Replacements in a nanobody designed against a Methylobacterium DUF3775 domain-containing protein

Target sequence: MDIAVDTVTEIVLRLRAIEVKEGATDPDSGSNPIDDGATDVLTAGTDDATESEVRGMIRGLDDDRRAELLALLYVGRGDMDALDWDGAVAFAREREAAGDGAVKELLRTPDAGNLLEEGLDALGIAPGLPEA

Starting nanobody, numbered sequentially along its chain: QVQLVESGGGLVQAGGSLRLSCAASESISGRYSMGWFRQAPGPEREFVATISGGDDFTYYRNSVKGRFTISRDNAKNTVYLQMNNMKPEDTAVYYCAAIEHWIALRAEKWDYWGQGTQVTVSS

Predicted structure:
């Protein structure tokens, strides 16, 4: 794995922060417009500084590092076997090329920060993250 | 619940070609991602090729890339695996599988399986 572990952990921390903020505002935000597919619209319409930071961090990675970041998500979610890391990265690279991108997947995937950490753990990499 | 039936397996000489078919009992358009897995003598089914339900994204195991092609005929509810330039290492029981929504490369994530068809490549 060539992506820096510190880079992954900074992304993990920010993804967790996004989910804490959404949890704090959501089960009773009160004015949620239910009739418009509200979960997707609410998420897409959120102009959070932390979300913008995560987007910038992921966009700043080269194609290979974004593929590795996606591969960590897939391994952590159990879609891919950690013992076949090269296969996970190759799959992720082809998903990136198809236009779904690490930015979209990480921000739309529930619990993405914890899944990235589970991916690191499955590879035997200690992320050194404090308890969220 | 979808039922899957493979056909087209058999014996082929190295360098030869086979085409596997997987007939589904209901519509596979948009709802199911489809895949081919194989099991040689050994502990696990390994991923071979997948095609997504929504956007026809295809993905291949490295050792078959450029030699195998997965395709789908939604009118016939059938998925195909065209296998060209076959090698003895391709010898295995080939399984068709389906999963609702996202492609996964681990066999245990797939919900629906066919019975398998034997493919043997002689040297």
């Amino acid at each position: 794995m060539d992506i820096a572990v510190d880079t992954v952990t900074e992304i993990v921390l920010r993804l967790r922060a996004i989910e804490v903020k959404e949890g704090a505002t959501d089960p009773d935000s009160g004015s949620n417009p239910i009739d418009d597919g509200a979960t997707d619209v609410l998420t897409a319409g959120t102009d959070d500084a932390t979300e913008s930071e995560v987007r910038g961090m992921i966009r700043g990675l080269d194609d290979d590092r974004r593929a590795e970041l996606l591969a960590l998500l897939y391994v952590g979610r159990g879609d891919m076997d950690a013992l076949d890391w090269d296969g996970a990265v190759a799959f992720a690279r082809e998903r990136e090329a198809a236009g779904d991108g690490a930015v979209k997947e990480l921000l739309r995937t529930p619990d993405a920060g914890n899944l990235l950490e589970e991916g690191l753990d499955a590879l035997g990499i200690a992320p050194g993250l404090p308890e969220a | 619940q979808v039922q899957l039936v493979e056909s087209g397996g058999g014996l082929v000489q190295a360098g030869g070609s086979l085409r596997l078919s997987c007939a589904a009992s209901e519509s596979i358009s948009g709802r199911y991602s489809m895949g081919w897995f194989r099991q040689a003598p050994g502990p696990e089914r390994e991923f071979v090729a997948t095609i997504s339900g929504g956007d026809d994204f295809t993905y291949y195991r490295n050792s078959v890339k450029g030699r195998f092609t997965i395709s789908r005929d939604n009118a016939k509810n059938t998925v195909y695996l065209q296998m060209n330039n076959m090698k003895p290492e391709d010898t295995a029981v080939y399984y068709c599988a389906a999963i609702e929504h996202w492609i996964a490369l681990r066999a245990e994530k797939w919900d629906y399986w066919g019975q398998g068809t034997q493919v043997t490549v002689s040297s």

Nothing here is measured: every structure and every effect on binding is a model's prediction.

1. If I change the binder's phenylalanine 57 to tyrosine and lysine 109 to asparagine, does predicted binding go down? Yes, it drops. In the starting design, our reference, Phe57 of CDR2 lies against the target's helical Phe91, Glu94, Arg95 and Ala98, while Lys109 of CDR3 touches the target's Gly78. The mutant cannot be placed confidently on the target. The added hydroxyl may be hard to accommodate, or the shorter asparagine may not reach, but the two effects cannot be separated.

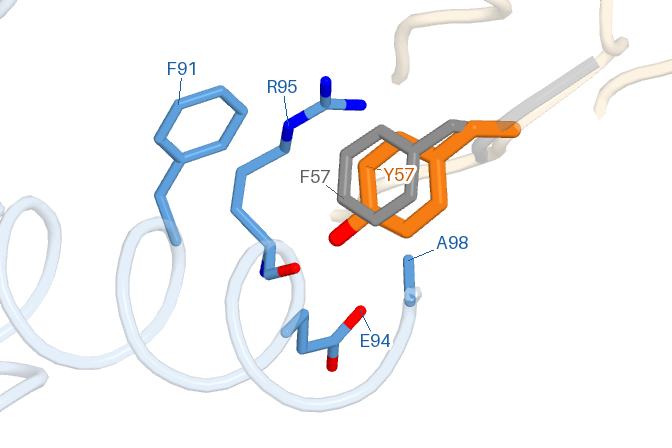
Phenylalanine 57 to tyrosine, overlaid on the reference pose, with the old side chain gray, the new one orange and the target's Phe91, Glu94, Arg95 and Ala98 blue. The close-ups each come from a single predicted structure, whose polar contacts are dashed; the description keeps to bonds found in a majority of the models.

2. Gain, loss or no change from arginine 106 to glycine? A predicted loss. The binder's Arg106, in CDR3, runs along the target's loop from Gly78 to Asp81, hydrogen bonding to the Gly78 backbone and pairing its own backbone with that of Asp79. The mutant has no dependable pose. Glycine removes a long, positive side chain from an acidic loop and may also loosen CDR3.

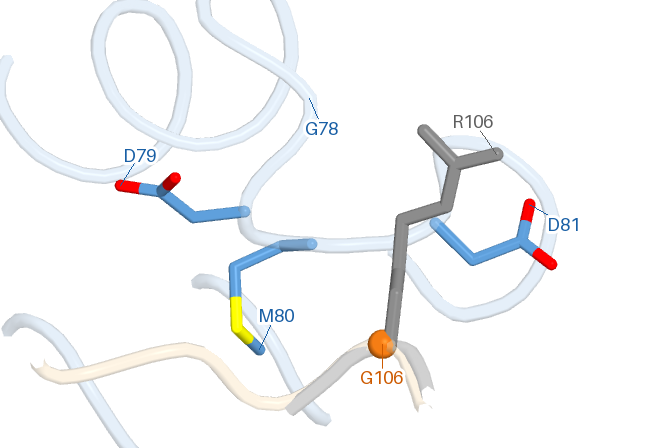
Arginine 106 to glycine, overlaid on the reference pose beside the target's Gly78, Asp79, Met80 and Asp81.

3. What does phenylalanine 57 to threonine do to predicted affinity for the target? It lowers it. This time the binder's Phe57 changes alone, and the model is unsure where the mutant sits. A small, polar threonine probably cannot cover the target's Phe91, Ala98 and the hydrocarbon stems of Glu94 and Arg95 as a flat ring does.

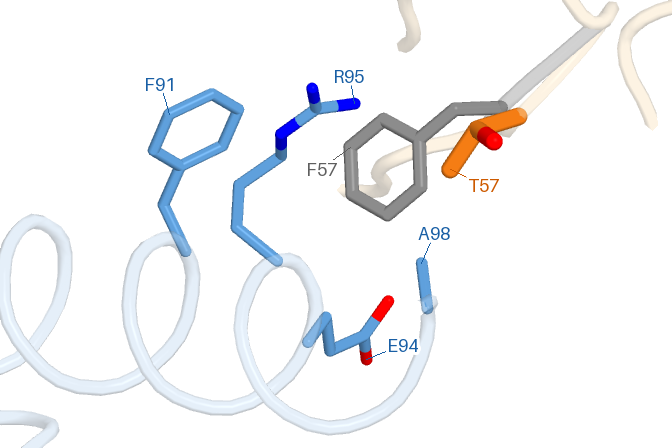
Threonine in place of phenylalanine 57, shown on the reference pose with the target's Phe91, Glu94, Arg95 and Ala98.

4. If I change leucine 105 to tryptophan, is binding expected to go down? Yes, it falls. The binder's Leu105, in CDR3, nestles against the target's Met80 and Phe91, and its backbone hydrogen bonds to the backbone of Asp79. No convincing complex emerges for the mutant. Tryptophan is hydrophobic too, but its rigid double ring may fit poorly in the space leucine fills.

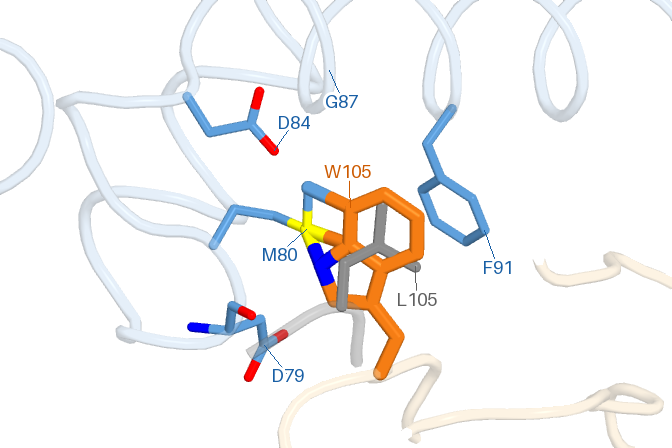
Leucine 105 to tryptophan among the target's Asp79, Met80, Asp84, Gly87 and Phe91.

5. Gain, loss or no change from phenylalanine 57 to isoleucine together with leucine 105 to methionine? A loss, by prediction. Both of the original binder residues touch the target's Phe91, and the mutant's position is uncertain. The replacements keep the hydrophobic character but alter the shape, which suggests that oiliness alone is not enough. Either could be responsible.

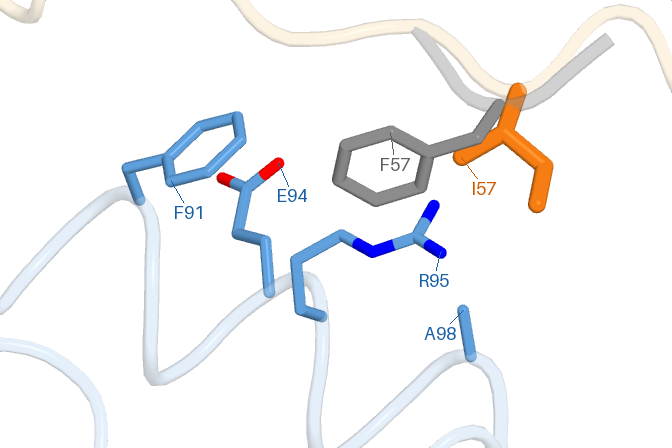
Phenylalanine 57 to isoleucine, superimposed on the reference pose near the target's Phe91, Glu94, Arg95 and Ala98.

6. What does leucine 105 to isoleucine do to modelled affinity? It lowers it. The mutant finds no reliable pose, although the two side chains are the same size. Isoleucine branches next to the backbone, which could spoil the fit against the target's Met80 and Phe91 or strain the backbone bond to Asp79. As with tryptophan, shape seems to matter.

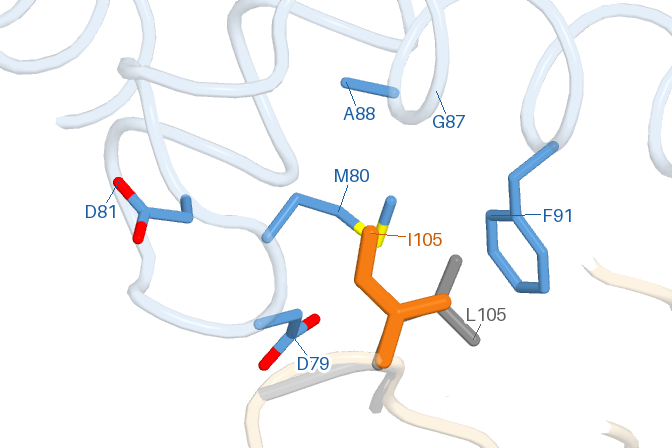
Leucine 105 to isoleucine, overlaid on the reference pose with target residues including Asp79, Met80 and Phe91.

7. If I change phenylalanine 57 to glutamine, does computed binding go down? Yes, it drops. Glutamine could in principle hydrogen bond with the target's Glu94 or Arg95, but the model settles on no clear arrangement. A flexible amide is probably a poor substitute for a broad nonpolar face lying on this helix.

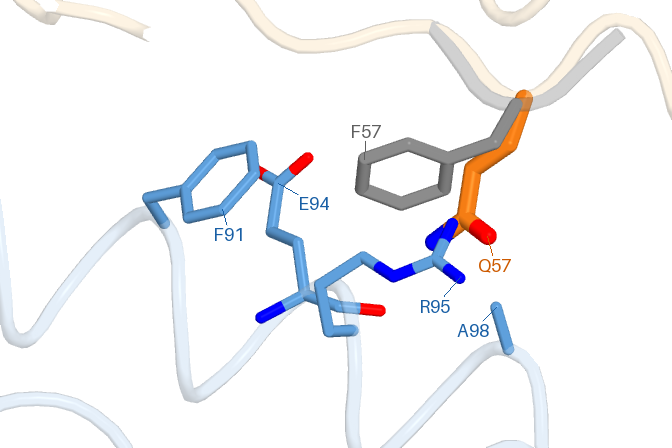
Glutamine replacing phenylalanine 57, drawn on the reference pose by the target's Phe91, Glu94, Arg95 and Ala98.

8. Gain, loss or no change from aspartate 55 to lysine? An expected loss. The binder's Asp55, in CDR2, forms a salt bridge with the target's Arg95 but also lies near the like-charged Asp100. Lysine might suit Asp100, yet it would face Arg95 with a repelling charge. The mutant's placement is doubtful, and the salt bridge appears to be the more valuable interaction.

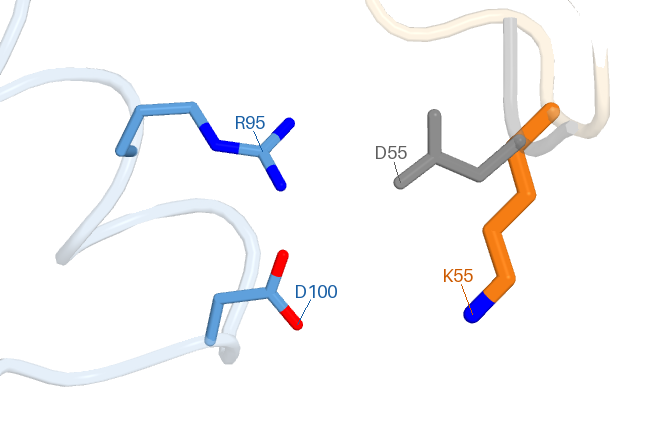
Aspartate 55 to lysine, overlaid on the reference pose with the target's Arg95 and Asp100.

9. What do tyrosine 59 to valine and alanine 104 to tyrosine together do to predicted affinity? They lower it. The binder's Tyr59, in CDR2, covers the target's Ala90, Phe91 and Glu94 and hydrogen bonds to the Phe91 backbone, while Ala104 of CDR3 rests against the target's Asp79. The mutant yields no trustworthy pose. Valine lacks the ring and hydroxyl, and tyrosine may crowd the target's loop, so either could be the cause.

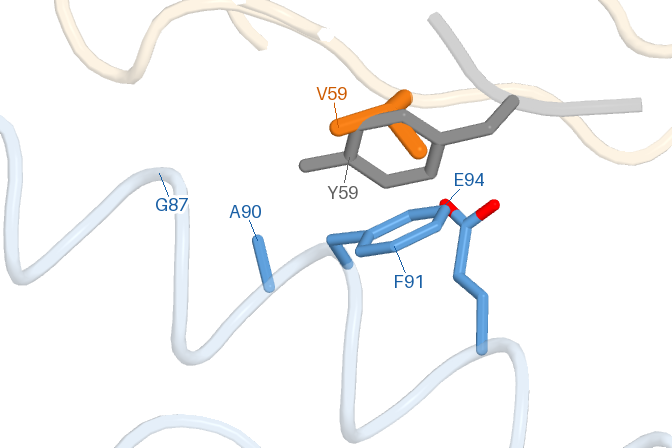
Tyrosine 59 to valine next to the target's Gly87, Ala90, Phe91 and Glu94.

10. If I change isoleucine 103 to proline and alanine 104 to serine, does predicted binding go down? No, it goes up a great deal. In CDR3, Ile103 leans on the target's Phe91, whereas Pro103 only grazes Asp79 and Met80. The binder's Ser104 keeps alanine's contact with the target's Asp79 and adds a hydrogen bond to its backbone. That bond may help, and proline may stiffen CDR3 in a useful shape, but this mutant cannot apportion the credit. It becomes the reference.

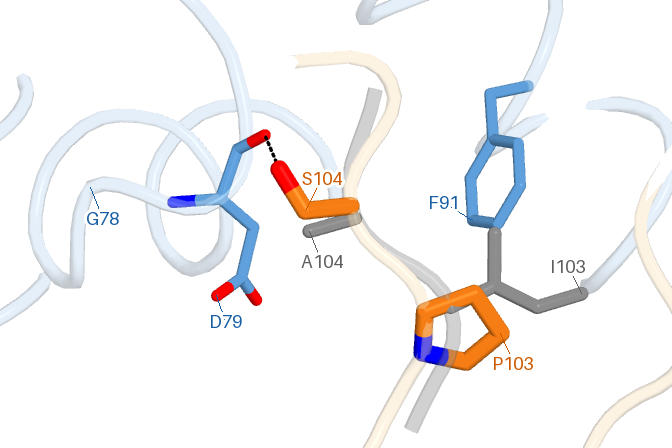
Isoleucine 103 to proline and alanine 104 to serine, with the target's Gly78, Asp79 and Phe91.

11. Gain, loss or no change from threonine 58 to glutamate with tyrosine 59 to asparagine? A large predicted loss. In the reference, the binder's Thr58 just brushes the target's Glu94, and Tyr59 lies over Ala90, Phe91 and Glu94. The mutant cannot be docked with confidence. Glutamate may be repelled by Glu94, and asparagine, like valine earlier, gives up the ring. Their separate contributions are unknown.

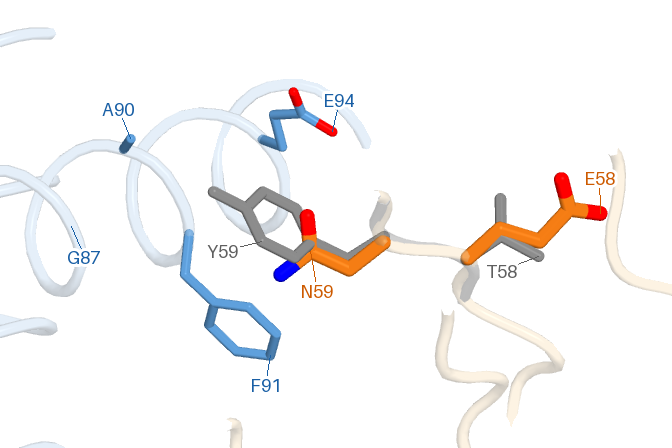
Threonine 58 to glutamate and tyrosine 59 to asparagine, overlaid on the reference pose near the target's Gly87, Ala90, Phe91 and Glu94.

12. What does aspartate 111 to glutamate do to computed affinity? It raises it. This CDR3 replacement keeps the negative charge and lengthens the side chain by one carbon. Neither residue makes lasting contact with the target, so the contacts do not explain the gain. The mutant becomes the reference, carrying Pro103, Ser104 and Glu111.

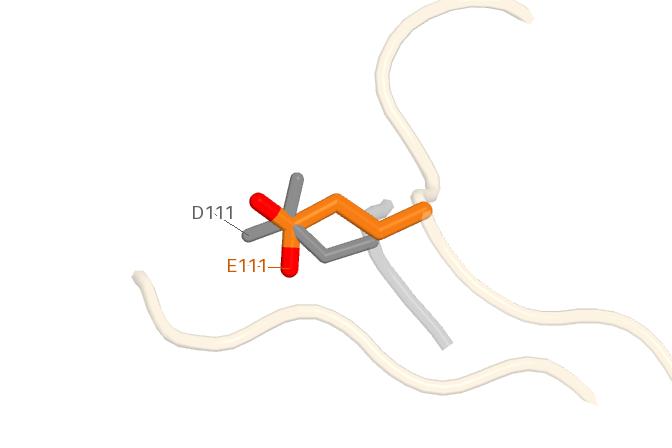
Aspartate 111 to glutamate, with no target residue near enough to be drawn.

13. If I change only phenylalanine 57 to isoleucine, does modelled binding go down? Yes, it drops sharply. The binder's Phe57 still spans the target's Phe91, Glu94, Arg95 and Ala98 in the reference, and without it the pose becomes uncertain. Isoleucine is nonpolar yet fares poorly, as threonine and glutamine do, so the flat aromatic shape is probably what this patch favors.

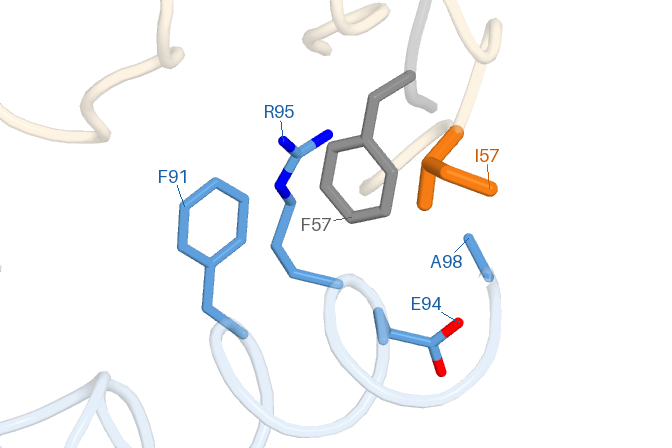
Phenylalanine 57 to isoleucine against the target's Phe91, Glu94, Arg95 and Ala98.

14. Gain, loss or no change from arginine 106 to glutamine? A large loss is predicted. In this reference, the binder's Arg106 hydrogen bonds to the target's Gly78 backbone and lies along Met80 and Asp81. The mutant has no well-defined placement. Glutamine can donate hydrogen bonds but is shorter and neutral. Together with the glycine result, this suggests a need for arginine's reach, its charge or both.

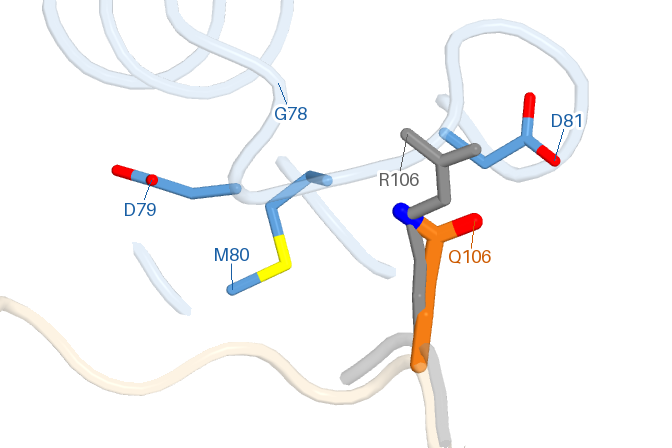
Arginine 106 to glutamine beside the target's Gly78, Asp79, Met80 and Asp81.

15. What does proline 103 to leucine do to expected affinity? It lowers it greatly. The binder's Pro103 only skims the target's Asp79, Met80 and Phe91, while Leu103 presses on Phe91. However, the neighboring binder residue Trp102 loses its contacts with the target's Tyr74, Phe91 and Arg95. Proline's value may lie in shaping the loop so that other residues meet the target.

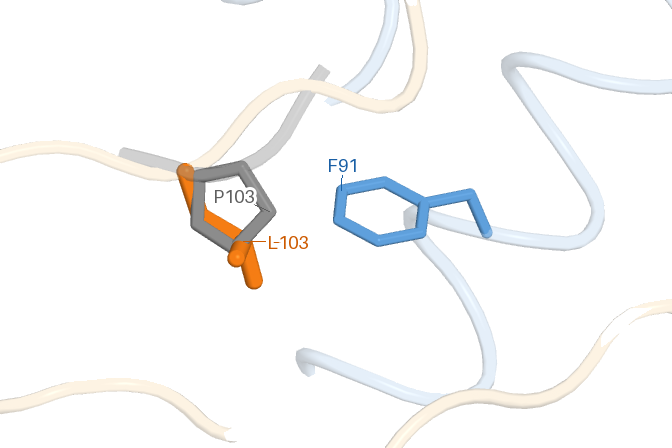
Proline 103 to leucine near the target's Phe91.

16. If I change phenylalanine 57 to tryptophan and tyrosine 59 to lysine, does predicted binding go down? Yes, steeply. Both original binder rings lie on the target's Phe91 and Glu94, and the model cannot place the mutant reliably. Tryptophan may be too bulky, and lysine, though it could pair with Glu94, offers no ring to cover the helix. Neither replacement can be singled out.

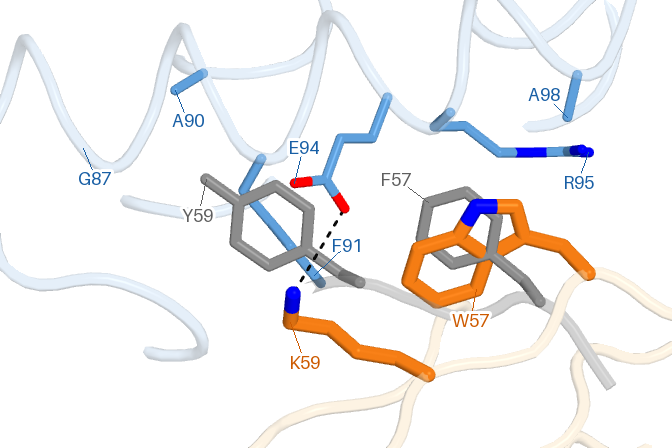
Phenylalanine 57 to tryptophan and tyrosine 59 to lysine, with target residues including Ala90, Phe91, Glu94 and Arg95.

17. Gain, loss or no change from proline 103 to isoleucine? A large computed loss. The restored Ile103 meets the target's Phe91 again, but the binder's Tyr59 loses touch with the target's Ala90, and its Arg106 with Asp81. Since Ser104 and Glu111 remain, proline evidently matters in its own right here. As with leucine, a direct contact comes at a cost elsewhere, consistent with proline setting the loop's shape.

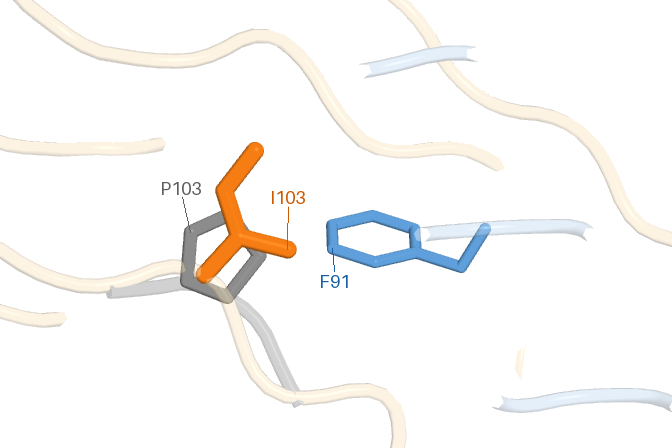
Proline 103 to isoleucine next to the target's Phe91.

18. What do phenylalanine 57 to tyrosine and leucine 105 to phenylalanine together do to predicted affinity? They lower it greatly. In the reference, the binder's Phe57 lies on the target's helix, and Leu105 bridges Met80 and Phe91 while bonding through its backbone to Asp79. The mutant's pose is unresolved. Both replacements enlarge side chains that touch Phe91 and may disturb a close fit, though their effects cannot be told apart.

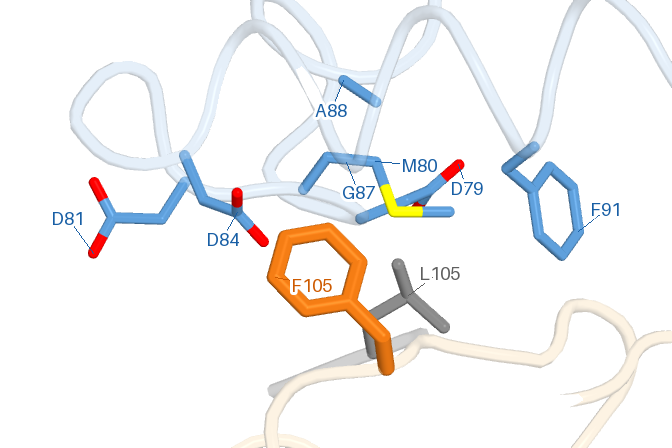
Leucine 105 to phenylalanine, overlaid on the reference pose with target residues including Asp79, Met80 and Phe91.

The best design is mutant 12, which carries isoleucine 103 to proline, alanine 104 to serine and aspartate 111 to glutamate. It is predicted to bind far better than the starting nanobody, with moderate confidence in the modelled interface.

Final sequence: QVQLVESGGGLVQAGGSLRLSCAASESISGRYSMGWFRQAPGPEREFVATISGGDDFTYYRNSVKGRFTISRDNAKNTVYLQMNNMKPEDTAVYYCAAIEHWPSLRAEKWEYWGQGTQVTVSS

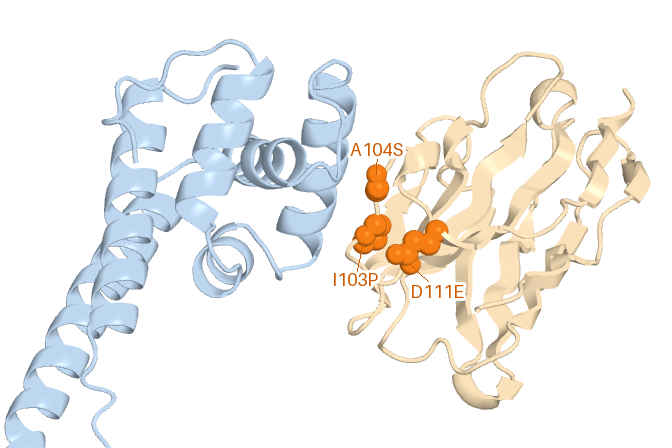
The whole final complex, with the target pale blue, the binder pale orange and the side chains that differ from the start as orange spheres.

The predictions favor a binder that covers the target's helix around Phe91 and hydrogen bonds to the backbone of its Gly78 to Asp81 loop. On the helix, they favor phenylalanine at binder position 57 and an acidic residue at 55, opposite the target's Arg95. Tyr59 also appears worth keeping, although it is only ever replaced alongside another residue. The binder's Trp102 lies against the target's Tyr74, Phe91 and Arg95, and its Lys65 forms a salt bridge with Glu94, but neither is tested by replacement.

Along the target's loop, the predictions favor leucine at binder position 105, where shape seems to count as much as hydrophobicity, and a long, positive arginine at 106. They favor proline at 103, probably for the conformation it imposes. Serine at 104 adds a hydrogen bond to the target's Asp79, though its own contribution is not isolated, and glutamate at 111 is preferred without any steady contact.

The changes to avoid, by these predictions, are removing the ring at binder position 57, reversing the charge at 55, enlarging or rebranching the side chain at 105, putting a shorter, neutral residue at 106, and trading Pro103 for a larger hydrophobic residue, even one that touches the target's Phe91 more firmly.